Scientist: The target is a bacterial YCII-related domain-containing protein: MYYLLFYDYVEDILERRTPYRAEHLALAQAAHERGELLMVGALAEPVDGAVFIFKTESPEPIEAFVHNDPYVRHGLVTAWRIRPWTVVIGG

The starting design is a 92-residue minibinder: GLSLREIETELEAIRAALKRYRRFLKEDLKEARENPRKAAAAFKTMAAVVRVLKRFVRELPDSRDRRRLYRALDKLLREVEKAAEENRRRSR

Here is the predicted structure of the unmutated complex.
Amino acid sequence: MYYLLFYDYVEDILERRTPYRAEHLALAQAAHERGELLMVGALAEPVDGAVFIFKTESPEPIEAFVHNDPYVRHGLVTAWRIRPWTVVIGG
Amino acid sequence: GLSLREIETELEAIRAALKRYRRFLKEDLKEARENPRKAAAAFKTMAAVVRVLKRFVRELPDSRDRRRLYRALDKLLREVEKAAEENRRRSR
């Protein structure tokens, strides 16, 4: 199943992420290497969120990712949500 | 490339992550006694993240600080792998 994970970031994310960004990227890279996370990017103009594309059997691995993410643990993410996603082209 | 300040900031961020993961390992070792399946999942995730952090450090310009941090991450990885192995033996 494909899922979208959405993050909304705090206004000063670019400043506040610095001590956590390496761990955040390592968590994402590890999920990517397991075949769970296909792609992630930050929204731009402005940088106020992120979209993750997951392919997993259920939302549980995605919830685990969120709870392990230093961006979430340290309050840089003000809201997150997981939505199942029907891929028509590109899947 | 990265400026000297950017390199030092990256090393410090990874050093901070190392300290957090040492604490997580202590917590997960306690968890393993009561919930070995949950601990097994945590050890697996922790090892995967530490392996990636080692690669990030290796990609930084060579320095004494970089080499010291890489060795510390390698030691932590070995500790996590040993904890995972021991947890599997206890769960059989």

Where do they meet?

Colleague: Binder helices 1 and 2 lie against a mostly helical site that includes the target's nonpolar A22, L25, A26 and L27 and acidic E23 and E33. All structures and binding changes here are computed, and none is confirmed by measurement.

Scientist: After V49P, how well does the binder bind?

Colleague: Far less well, the prediction says. Binder V49, in helix 2, rests against target L27, and with proline no reliable pose emerges. Proline probably disrupts the helix.

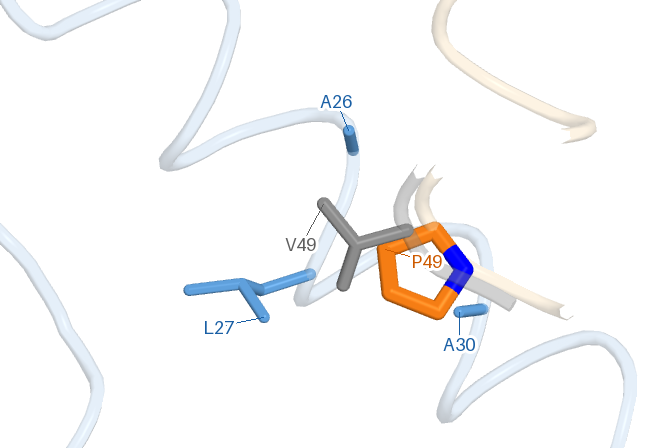
V49P near target A26, L27 and A30, with the old side chain gray, the new one orange and target residues blue. In every panel, a dashed line is a polar contact in that particular model; the text follows the consensus of the predictions, so the two can differ.

Scientist: Does F56W bind more poorly than the running best?

Colleague: Yes, predicted binding is far poorer. Binder F56, in helix 2, sits against target L25 and A26. Tryptophan may be too bulky here, though the variant's placement is too uncertain to tell.

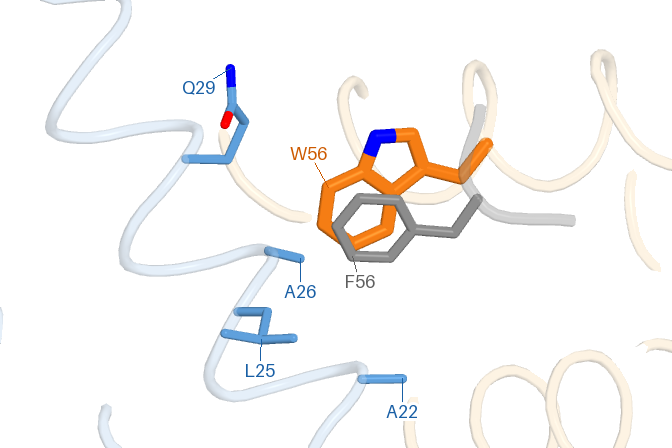
F56W near target A22, L25, A26 and Q29.

Scientist: How would V49L change engagement with the target?

Colleague: It is expected to weaken it greatly. No dependable pose shows whether leucine keeps valine's contact with target L27. Leucine suits helices, so its size or shape is the likelier problem.

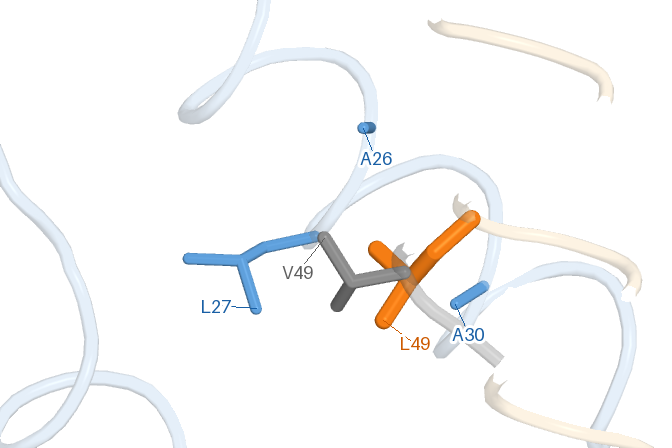
V49L near target A26, L27 and A30.

Scientist: Can you tell me whether V49I damages the interface?

Colleague: Yes, modelled binding suffers badly. Isoleucine still meets target L27, but binder R20 loses contact with target Y20. Position 49 seems so tight that an extra carbon disturbs the fit elsewhere.

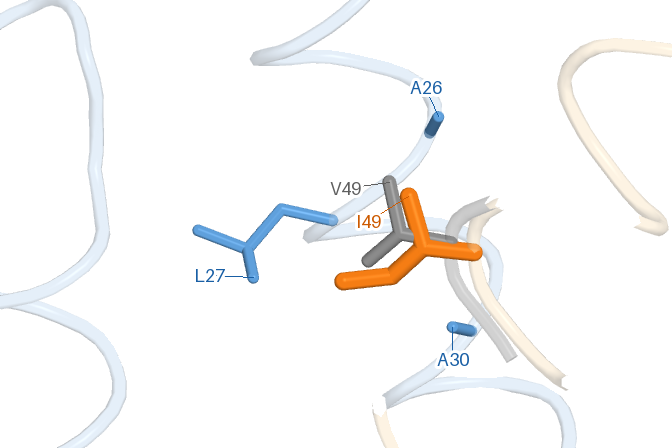
V49I near target A26, L27 and A30.

Scientist: Tell me how D74E alters the interaction.

Colleague: The predicted interaction is about the same. Neither acidic side chain at this helix 3 position steadily touches the target. The starting design remains the running best.

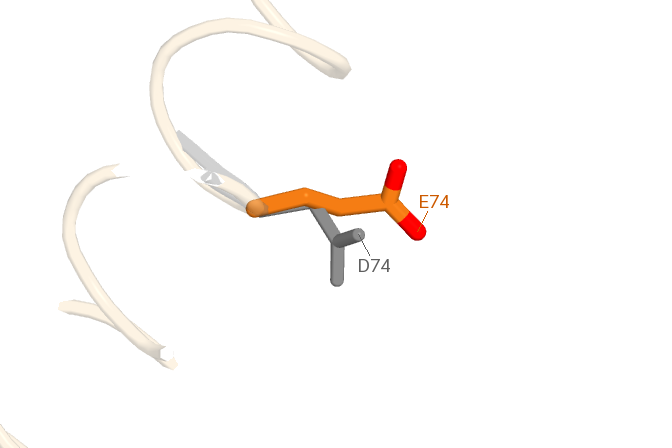
D74E, with no target residue close enough to draw.

Scientist: How well does it bind after T45V?

Colleague: Less well, by prediction. Binder T45, in helix 2, grazes target L27 and N68, while valine grazes only L27. The two are similar in size, so threonine's hydroxyl may better suit the polar N68.

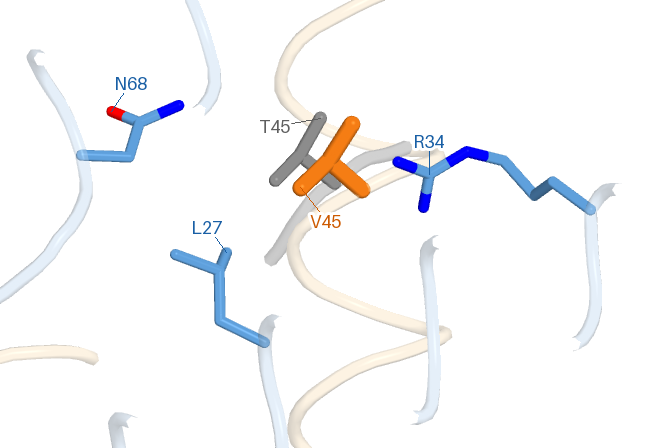
T45V near target L27, R34 and N68.

Scientist: Is F24Y a poorer binder than the running best?

Colleague: No, it is predicted to bind more strongly and becomes the running best. Binder F24, in helix 1, brushes target E23 and R73. Tyrosine keeps those light contacts and also brushes H74, its hydroxyl plausibly suiting this polar patch.

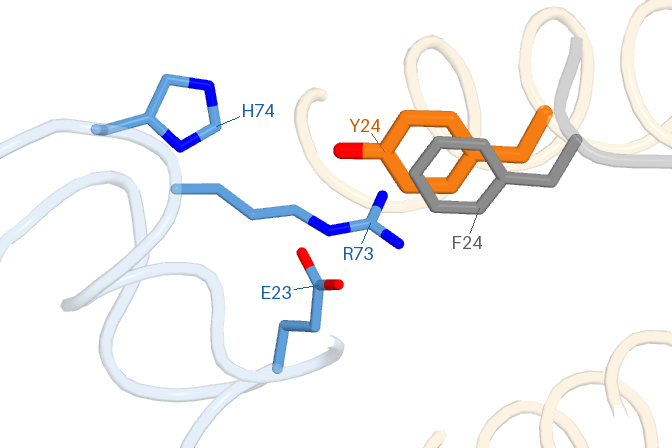
F24Y near target E23, R73 and H74.

Scientist: What would A41M+V49T+V80A do to engagement?

Colleague: It weakens the computed engagement. Binder T49 leans on target A26, where valine met L27. Positions 41, in helix 2, and 80, in helix 3, have no stable target contact before or after. No single mutation can be blamed.

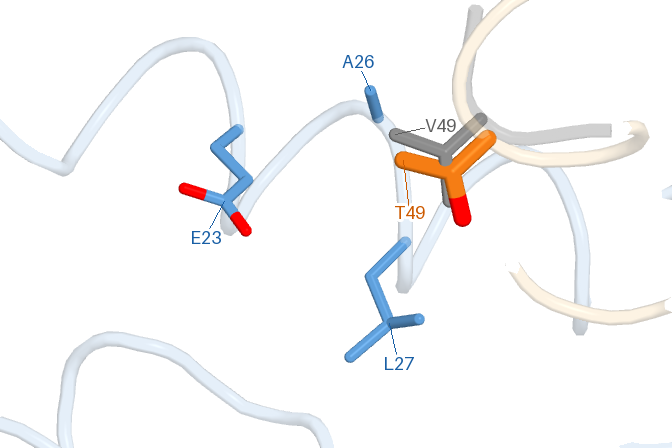
V49T near target E23, A26 and L27.

Scientist: Does R55A damage the interface?

Colleague: Yes, predicted binding suffers greatly. Binder R55, in helix 2, forms a salt bridge with target E33. Alanine has neither the charge nor the reach, and the lost pairing probably explains the drop.

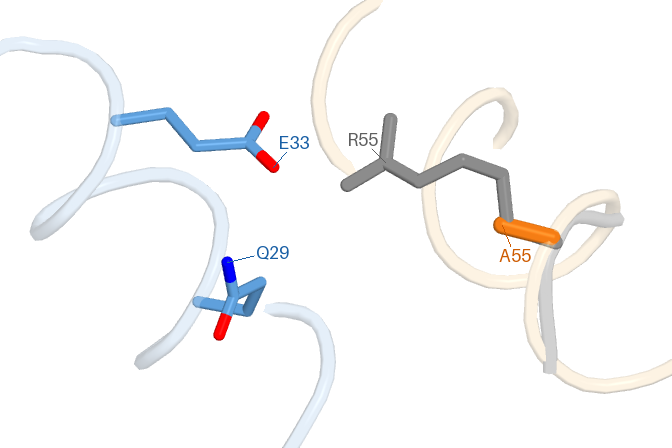
R55A near target Q29 and E33.

Scientist: Describe how R22Q alters the interaction.

Colleague: The modelled interaction is greatly diminished. Binder R22, in helix 1, has no lasting target contact, and the variant cannot be placed reliably, so the contacts don't explain this.

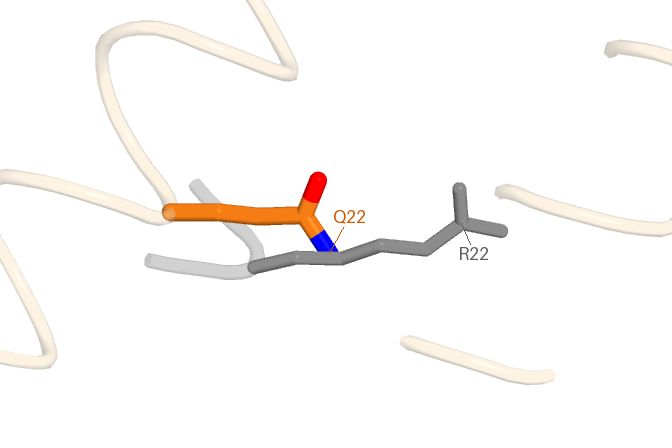
R22Q laid onto the earlier design's pose, with no target residue close enough to draw.

Scientist: After A41M+V49T+D65E, how well does it bind?

Colleague: Far less well, according to the prediction. Binder M41 now reaches target E60, and T49 touches A26 as well as L27. Binder position 65, in helix 3, has no consistent contact either way. Nothing in those contacts accounts for the loss.

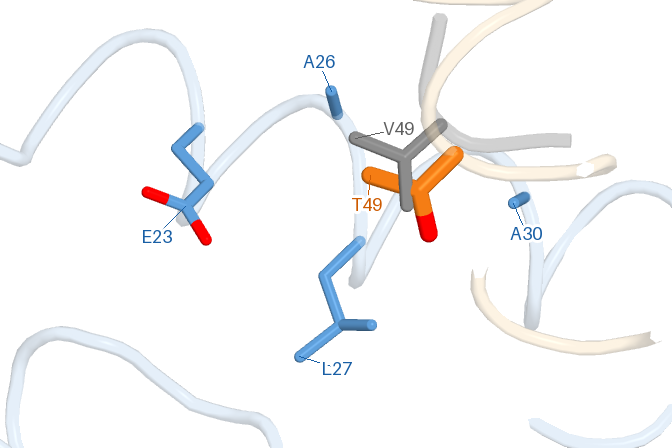
V49T near target E23, A26, L27 and A30.

Scientist: Does A41M+A48G+V49T bind more poorly than the running best?

Colleague: No, predicted binding is stronger, and all three mutations join F24Y in the running best. Binder M41 lies against target E60 and A64, T49 meets A26 and L27, and G48 skims A30 and R34 as alanine did. Binder A17 gains contact with target E23, and binder K44 with target R34 despite their like charges, while binder L53 loses target A22.

Glycine may let helix 2 settle differently, since A41M+V49T fares poorly in the other combinations, but no variant tests A48G alone.

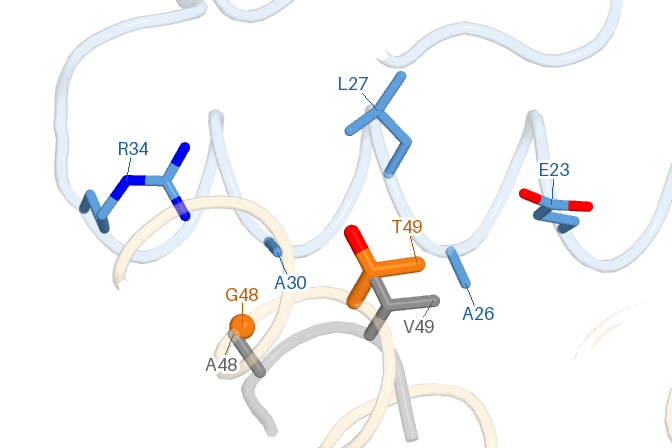
V49T and A48G near target E23, A26, L27, A30 and R34.

Scientist: How would R20N change engagement?

Colleague: It is expected to weaken it sharply. Binder R20, in helix 1, lies against target Y20 and forms a salt bridge with E23. Asparagine touches and hydrogen-bonds to E23 but gives up the charge pairing and Y20. Binder A13 and I14 lose target P19 and A22, and binder Y21 loses its hydrogen bond to E23.

Binder Y24 gains hydrogen bonds to target E23 and H74, and binder E27 a salt bridge with target R73, but these apparently don't compensate.

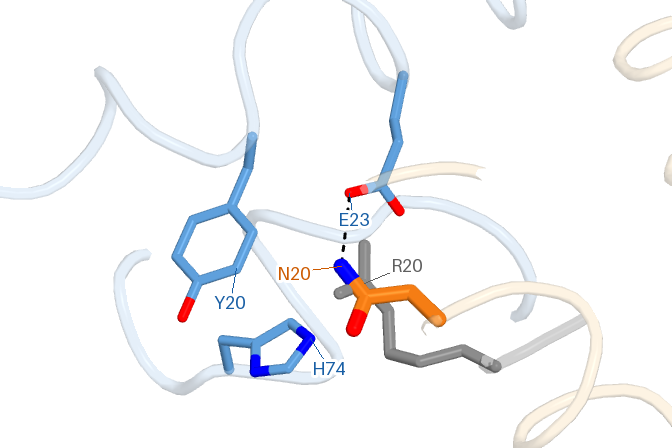
R20N near target Y20, E23 and H74.

Scientist: Would T9E+R20N+F56Q harm the interface?

Colleague: Yes, computed binding suffers severely. Binder T9's faint contact with target T18 goes, as does F56's hold on L25 and A26. Helix 1 also shows the same gains and losses as with R20N alone, which may be enough to explain the result.

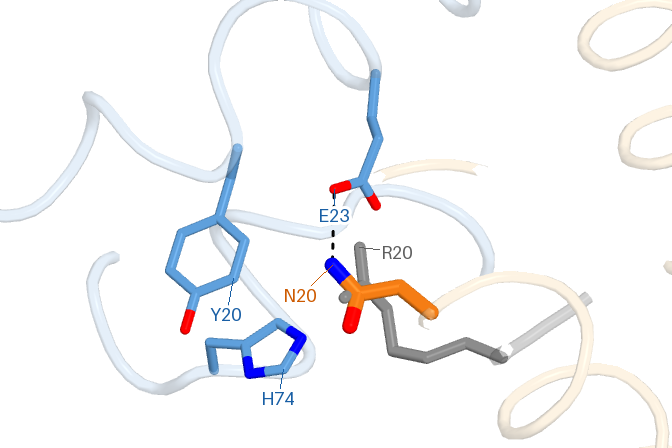
R20N near target Y20, E23 and H74.

Scientist: Tell me how M46G+F56Q+R64E alters the interaction.

Colleague: The predicted interaction is diminished. Binder Q56 trades the ring's contacts with target L25 and A26 for contact with A22, including a hydrogen bond to its backbone. Binder T49 loses target L27. Positions 46 and 64 have no steady partner on the target before or after, though glycine could loosen helix 2.

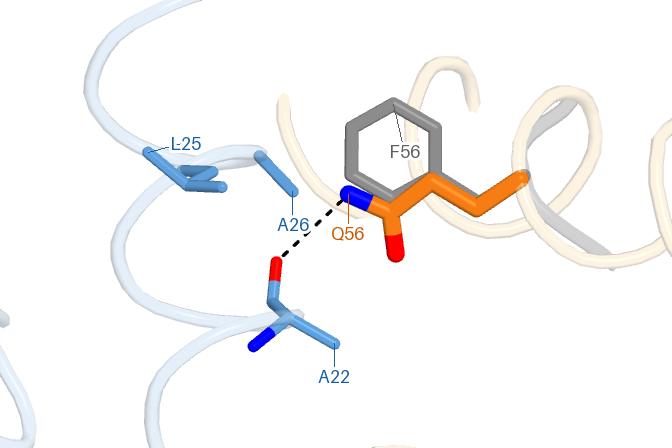
F56Q near target A22, L25 and A26.

Scientist: With E12D, how well does it bind?

Colleague: About as well as before, by prediction, so the running best stays. Neither side chain at this helix 1 position holds a target contact. Binder R20 picks up target H74, without evident benefit.

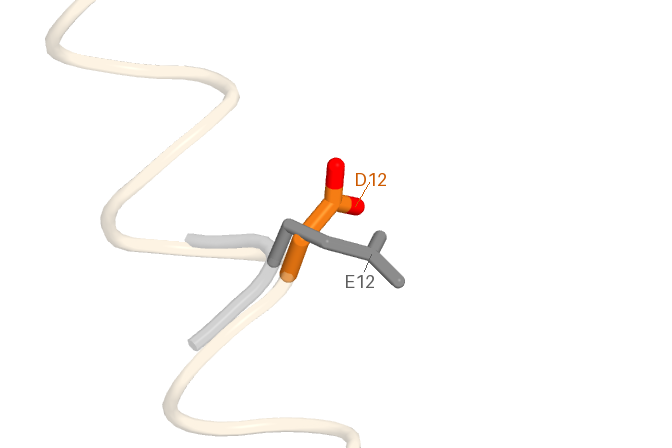
E12D, with no target residue close enough to draw.

Scientist: Is A13L+Y24F+F56W a poorer binder than the running best?

Colleague: Yes, it is modelled as weaker. Binder positions 13 and 24 still meet target P19 and R73 respectively, and W56 adds target Q29 to L25 and A26. However, binder I14 loses target A22. Added bulk or the missing tyrosine hydroxyl could be responsible.

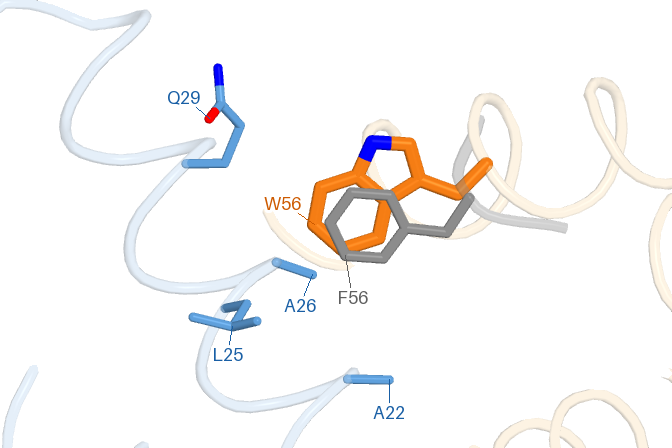
F56W near target A22, L25, A26 and Q29.

Scientist: How would E10R+K44R+F56H change engagement?

Colleague: Predicted engagement is far weaker. In the running best, binder E10 grazes target A22, K44 touches R34 and forms a salt bridge with E36, and F56 covers L25 and A26. The variant has no trustworthy pose, so the charge reversal, larger cation and more polar ring all remain possible causes.

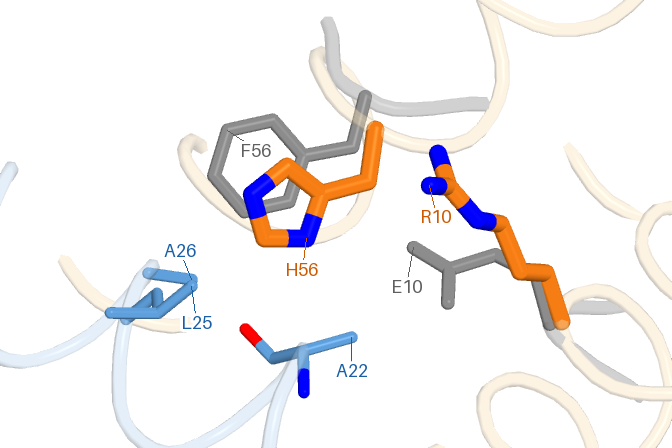
F56H and E10R laid onto the earlier design's pose, near target A22, L25 and A26.

Scientist: Can you say whether I14N+R20M+Y21D damages the interface?

Colleague: Yes, binding is expected to suffer greatly. Binder N14 only skims target P19, A22 and E23, where isoleucine sat against A22. Binder M20 touches target H74 instead of Y20 and E23, and D21 replaces a hydrogen bond to E23 with a nearby negative charge, probably a repulsive one.

Binder A17 also loses target E23, and K44 its packing against R34 and bridge to E36. Binder D28 gains a hydrogen bond to target H67, and L53 meets A22 and E23, seemingly too little in return.

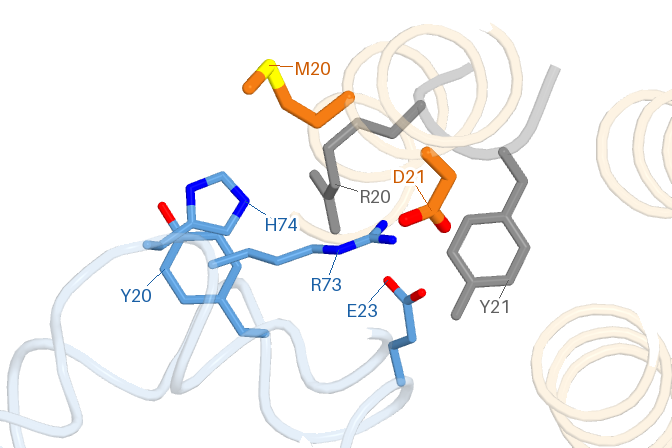
R20M and Y21D near target Y20, E23, R73 and H74.

Scientist: Which design is best overall?

Colleague: The one carrying F24Y+A41M+A48G+V49T, which is predicted to bind far better than the start and has a confidently modelled interface. Its sequence is: GLSLREIETELEAIRAALKRYRRYLKEDLKEARENPRKAAMAFKTMAGTVRVLKRFVRELPDSRDRRRLYRALDKLLREVEKAAEENRRRSR

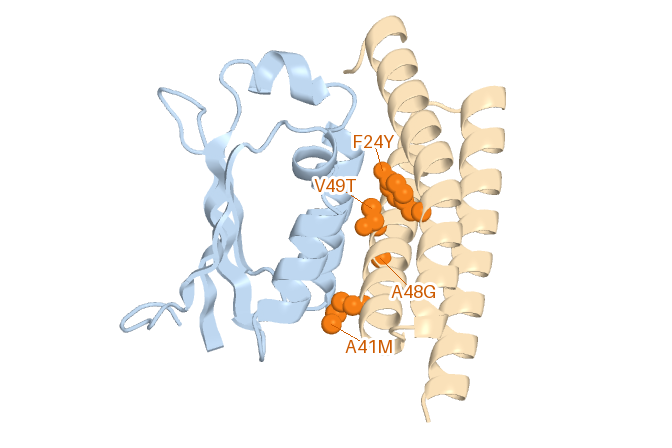
The final complex, with the target pale blue, the binder pale orange and side chains that differ from the start as orange spheres.

Scientist: What does this target want from a binder?

Colleague: The predictions favor long, positive side chains facing its acids, most clearly binder R20 at target E23 and R55 at E33. The best design also pairs binder K44 with target E36 and R37 with E60. Binder Y21 hydrogen-bonds to target E23, and hydroxyls are favored at binder Y24, beside target R73, and T45, beside N68.

On the nonpolar surface, they favor a close fit: binder A13 and I14 on target P19 and A22, V52 and L53 around A26, and phenylalanine at 56 on L25 and A26. Binder position 49 suits something as compact as valine or threonine, with T49, M41 and G48 favored only as a set.

They argue against proline or extra bulk at 49, tryptophan at 56, and removing arginine at 20, 55 or even 22, which has no steady contact. Polar replacements at 56 and an acid facing target E23 also look unfavorable, though that evidence comes only from combined mutations.